The target is a bacterial single-stranded DNA-binding protein.

Target sequence: MLKITAIGNLTNDVELKMNEATGKPYAILRIASDRRYKDKDGNRLTDFISIKVRGPLAERCAAFAWKGCKLAASGDFETITFADEPERQPGFLIKATEVEFLSPRRAEDAASSMPAEGVDELAA

Starting antibody Fv, its heavy (HC) and light (LC) chains each numbered sequentially: VH: QITLKESGPTLVKPTQTLTLTCTFSGFSLNKIGVFVSWIRQPPGKALEWLASIYSDGSEDNNPSLKSRLTVTKDTSKNQVVLTMTNMDPVDTATYYCARFVLRRGLGFYIDVWGQGTLVTVSS VL: DIQMTQSPSSLSTSVGDRVTITCRASQGYNFPVAWYQQKPGKAPKLLIYATSRLQSGVASRFSGSGSGTDFTFTISSLQPEDVATYFCQQSFDLPYTFGQGTKLEIK

All structures and binding changes here are computed predictions, not laboratory measurements.

Would HC Lys31Gly + Leu106Gly + Gly107Arg be a gain or a loss for binding?

Result: A large predicted loss, with no reliable bound structure. In the starting design, HC Leu106 and Gly107 in CDR-H3 hydrogen-bond to the backbone of Ala63 in a target helix. Arginine may not fit so close to that helix, though the other mutations could share the blame.

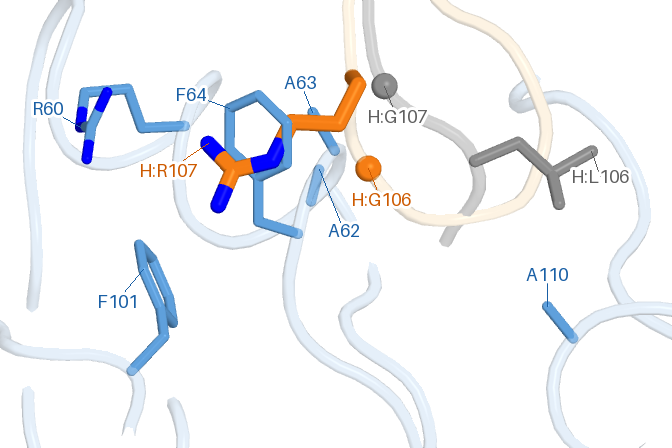
HC Leu106Gly + Gly107Arg overlaid on the earlier pose near target Ala63 and Ala110, with old side chains gray, new ones orange and target residues blue. These views use one predicted model apiece and draw its polar contacts as dashes; the text follows the consensus of the predictions, so the two can differ.

Does HC Arg103Trp + LC Ser91Phe loosen the binder's hold?

Result: No, the predicted hold is about the same, and the starting design remains the current lead. The tryptophan rests against target Ala116, the phenylalanine only grazes target Arg60 and Phe64, and HC Arg104 loses its hydrogen bond to target Val14. The extra aromatic bulk brings no evident benefit.

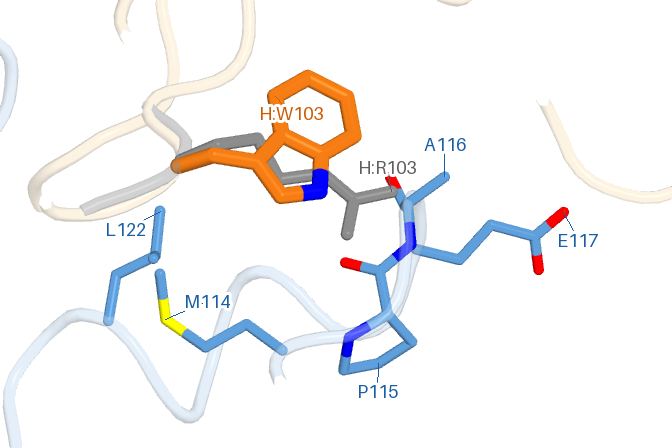
HC Arg103Trp beside target Met114, Pro115 and Ala116.

Would you keep or drop HC Ile32Pro + LC Tyr29Asp + LC Asn30Gly?

Result: Keep it; predicted binding improves, making this the current lead. In CDR-H1, proline retains isoleucine's contacts with the target's nonpolar Leu16, Met18 and Pro25, and trades Lys17 for Glu59. HC Lys31 also settles against target Met18. In CDR-L1, aspartate still meets target Pro104, while glycine gives up a hydrogen bond to target Arg105. Proline may help by stiffening its loop, but its effect is not isolated.

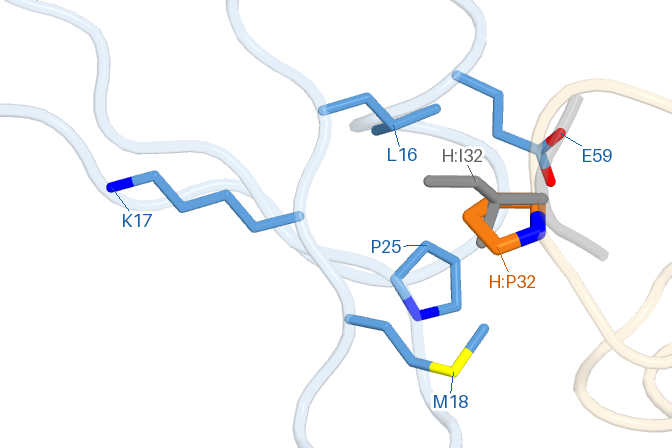
HC Ile32Pro among target Leu16, Met18, Pro25 and Glu59.

How does HC Leu102Ala + Arg103Gln + Leu106Tyr alter recognition of the target?

Result: Predicted recognition worsens. Alanine cannot reproduce the packing of HC Leu102 against target Ala62 and Ala63, and glutamine makes only glancing contacts. Tyrosine preserves the backbone bond to target Ala63 but loses Ala110. Poorer nonpolar packing may outweigh the contacts gained elsewhere, with target Asp13 and Ala111.

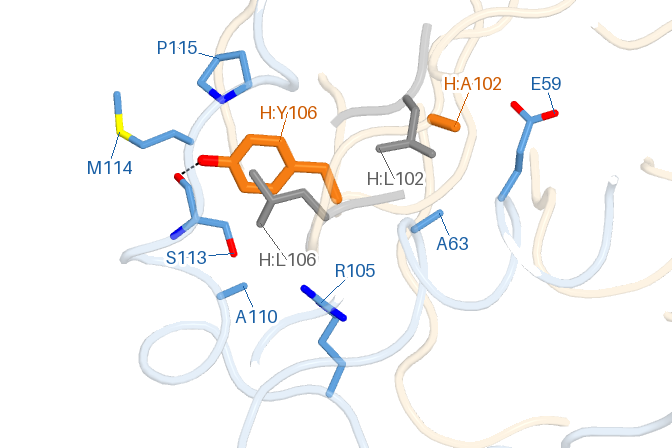
HC Leu102Ala + Leu106Tyr near target Glu59, Ala63 and Ala110.

We need a binder at least as good as the current lead. Does HC Gly107Lys + LC Pro32Phe + LC Tyr49Phe clear that bar?

Result: No, it is predicted to fall far short, and no convincing complex emerges. In the current lead, HC Gly107 bonds to target Ala63 and LC Pro32 leans on target Phe64, while framework residue LC Tyr49 has no stable contact. Enlarging the two small residues plausibly crowds the helix.

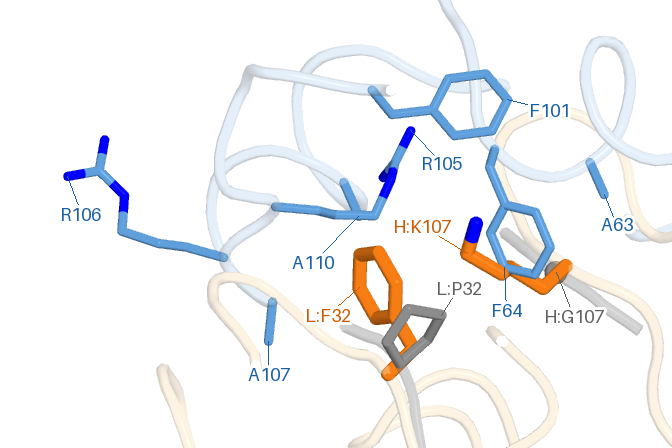
HC Gly107Lys + LC Pro32Phe overlaid on the earlier pose near target Ala63, Phe64 and Phe101.

Should we expect HC Arg104Pro + HC Gly105Arg + LC Asp93Ser to leave binding intact, or change it?

Result: Change it, for the better in the prediction, so all three mutations carry forward. The new HC Arg105 keeps glycine's backbone bonds to target Ala62, Ala63 and Arg105, and adds contact with target Trp66, whose aromatic ring suits arginine's flat, charged tip. HC position 104 exchanges target Leu122 for Val119, and the serine, like the aspartate, just skims target Arg60. The pose shifts, and HC Leu102 loses its packing against target Glu59.

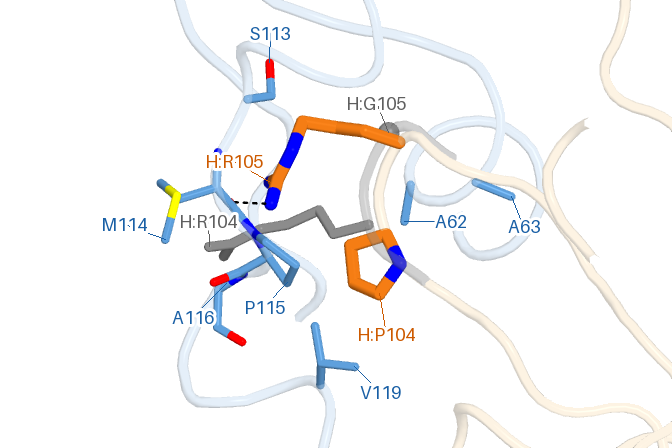
HC Arg104Pro + Gly105Arg near target Ala62, Ala63 and Val119.

Is HC Tyr54Met + Arg105Phe a gain or a loss?

Result: A large loss in computed binding. Methionine preserves the CDR-H2 contact with target Pro56. Phenylalanine reaches target Asp13 and Ser113 through Pro115, but gives up Trp66 and the backbone bond to Ala63, suggesting a less well seated loop. HC Pro32 also loses target Glu59.

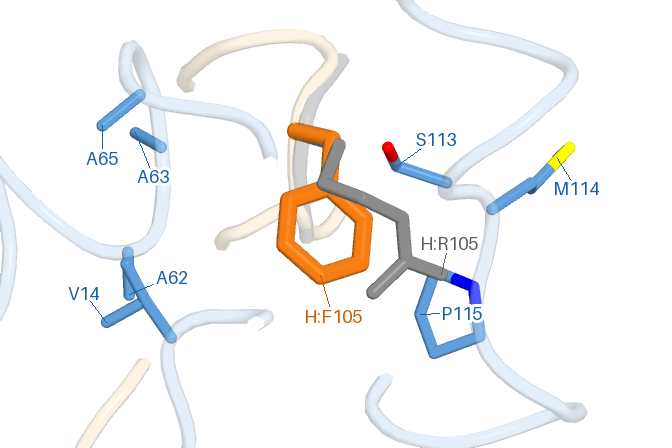
HC Arg105Phe near target Ala62, Ala63 and Ser113 through Pro115.

Does HC Arg105Ile + LC Gly30Gln weaken the hold on the target?

Result: Yes, the modelled hold weakens. Yet isoleucine keeps the backbone bonds and target Trp66 while adding Ala110, Ser113 and Met114, and glutamine lies against target Arg105. These contacts do not explain the decline, though the lost positive charge may matter.

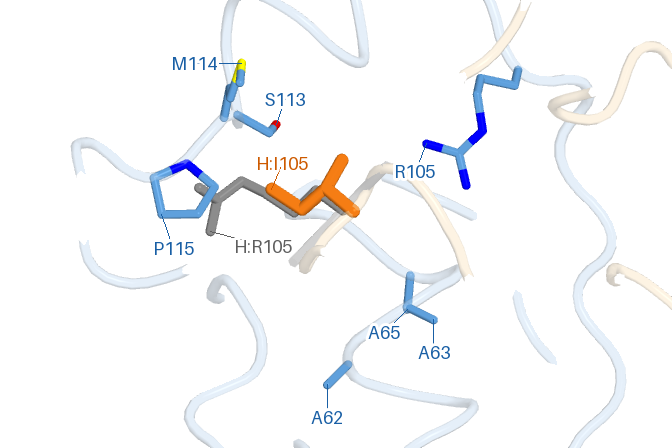
HC Arg105Ile near target Ala62, Ala63, Ser113 and Met114.

Is HC Tyr54Phe + Ser58Met + Val101Tyr a variant to keep or drop?

Result: Drop it; predicted binding suffers. Phenylalanine and methionine both sit against target Pro56, and the new tyrosine brushes target Val119. The pose moves, but no lost contact accounts for the outcome.

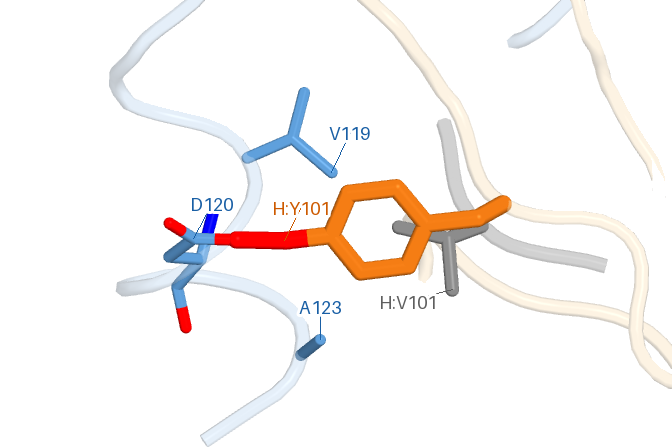
HC Val101Tyr beside target Val119, Asp120 and Ala123.

What does HC Arg105Phe + LC Phe92Val do to recognition?

Result: Predicted recognition worsens sharply, leaving no dependable pose. In the current lead, LC Phe92 in CDR-L3 nestles against target Phe64 and Phe101, and valine is probably too short to fill that aromatic cluster. The variant also removes the arginine beside target Trp66, so either mutation could be responsible.

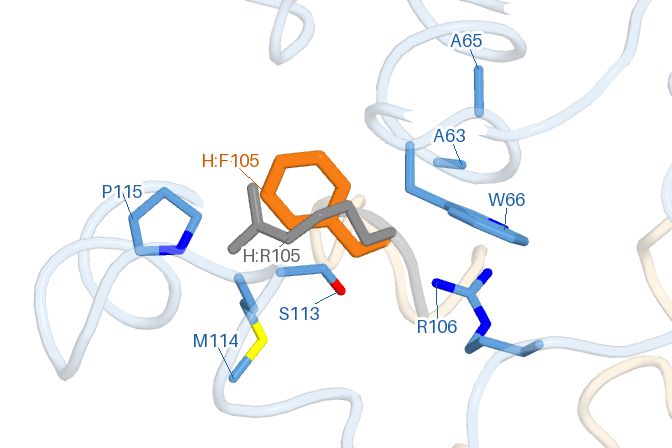
HC Arg105Phe near target Ala63, Ala65 and Trp66.

Is HC Asp60Glu + LC Phe31Ile at least as good as the current lead?

Result: Yes, it is predicted to be better, and becomes the current lead. The effect looks indirect: neither old residue has a lasting target contact, nor does isoleucine, and glutamate scarcely reaches target Pro56. As the pose shifts, HC Asp56 forms a salt bridge with target Lys24, and HC Ser58 closes in on target Pro56. In this design HC Arg105 also pairs with the oppositely charged target Asp13.

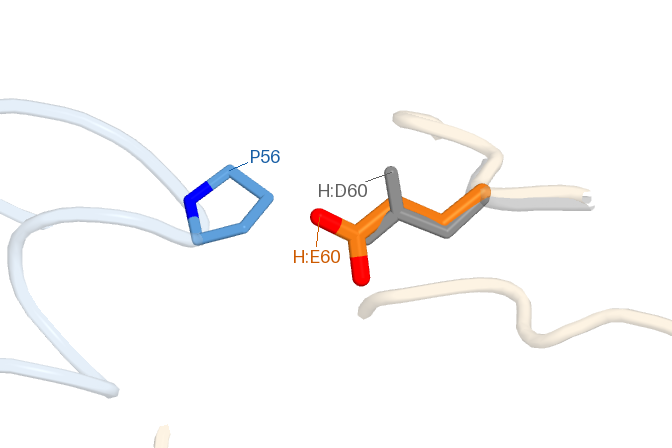
HC Asp60Glu near target Pro56.

Will HC Phe100Leu + HC Arg105Gly + LC Asp29His leave binding intact, or change it?

Result: Change it, much for the worse in the model. Glycine retains the backbone bonds but has no side chain for target Asp13 or Trp66. Histidine loses aspartate's contact with target Pro104 and its backbone bond to target Arg105. HC position 100 makes no regular contact either way. Elsewhere, packing against target Pro25 and Pro56 thins out.

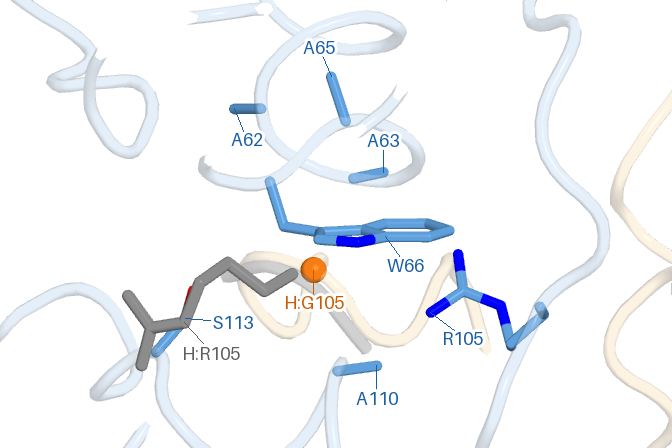
HC Arg105Gly near target Ala62, Ala63 and Trp66.

Would binding gain or lose from HC Arg105Gly + LC Asp29His + LC Gly30Asn?

Result: It is predicted to lose. Glycine again forfeits the salt bridge and target Trp66, and histidine drops the bond to target Arg105. In a shifted pose, asparagine takes over the packing against target Pro104, which may partly compensate.

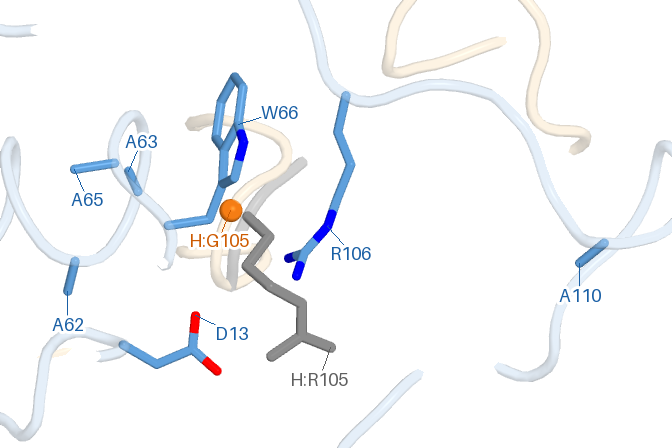
HC Arg105Gly near target Asp13, Ala63 and Trp66.

Does HC Tyr109Gly + LC Gly30Asn reduce the binder's grip?

Result: Yes, the computed grip is reduced, even though asparagine adds packing and a hydrogen bond with target Arg105. Neither residue at HC position 109 consistently touches the target, so the contacts offer no explanation. The tyrosine may support the shape of CDR-H3.

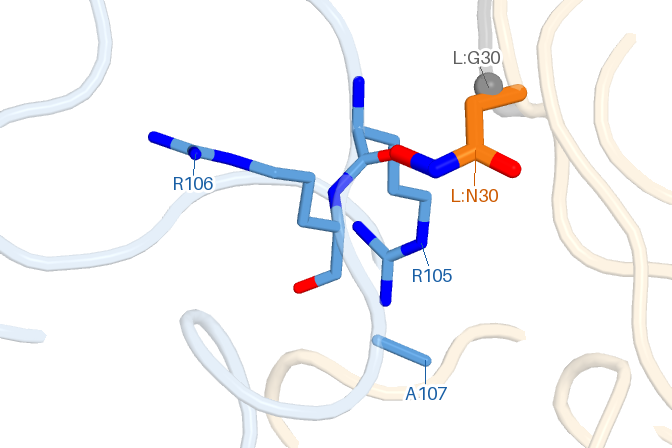
LC Gly30Asn beside target Arg105, Arg106 and Ala107.

Do we keep HC Lys31Gly + HC Arg105Asn + LC Ser52Thr, or drop it?

Result: Drop it; predicted binding suffers badly. Asparagine keeps target Trp66 and the backbone bonds, and adds a hydrogen bond to target Ala65, but cannot form the salt bridge with target Asp13. Contacts at the other two positions are unchanged, which points toward the missing charge, although glycine could also loosen CDR-H1.

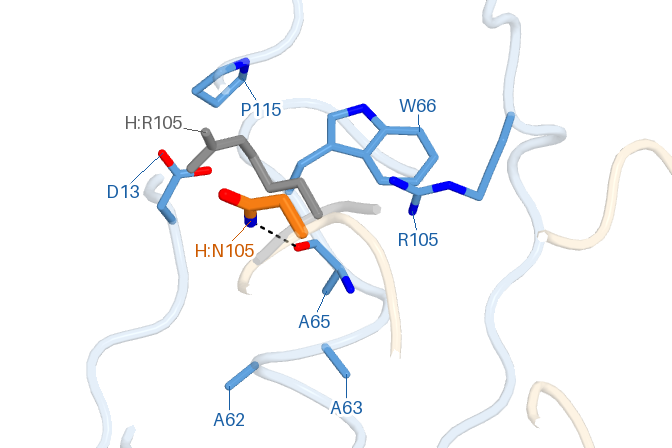
HC Arg105Asn near target Asp13, Ala65 and Trp66.

The best design overall carries HC Ile32Pro + Asp60Glu + Arg104Pro + Gly105Arg and LC Tyr29Asp + Asn30Gly + Phe31Ile + Asp93Ser. It is predicted to bind far better than the start, with moderate confidence in the modelled interface.

Final sequence: VH: QITLKESGPTLVKPTQTLTLTCTFSGFSLNKPGVFVSWIRQPPGKALEWLASIYSDGSEENNPSLKSRLTVTKDTSKNQVVLTMTNMDPVDTATYYCARFVLRPRLGFYIDVWGQGTLVTVSS VL: DIQMTQSPSSLSTSVGDRVTITCRASQGDGIPVAWYQQKPGKAPKLLIYATSRLQSGVASRFSGSGSGTDFTFTISSLQPEDVATYFCQQSFSLPYTFGQGTKLEIK

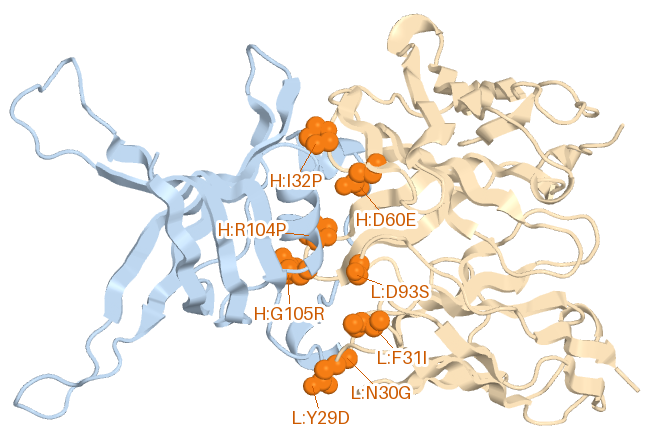
The final complex, with the target pale blue, the binder pale orange and side chains that differ from the start as orange spheres.

What does this target want from a binder? The predictions favor a CDR-H3 whose backbone at HC positions 105 to 107 hydrogen-bonds to the target helix at Ala62 and Ala63. They favor arginine at HC 105, reaching target Asp13 and Trp66; every variant replacing it fares worse, though always alongside other mutations. Around the helix they favor nonpolar packing from HC Leu102, HC Phe108, LC Pro32 and LC Phe92. At the edges, HC Pro32 covers the target's Leu16, Met18 and Pro25, HC Tyr54 and Ser58 meet target Pro56, acidic HC Asp56 pairs with target Lys24, and LC Asp29 lies along target Pro104 and Arg105.

With no mutation tested alone, the cautions are inferences. The predictions disfavor bulk at HC 107 and LC 32, smaller side chains at HC 102, HC 109 and LC 92, and trading the charge at HC 105 for extra contacts.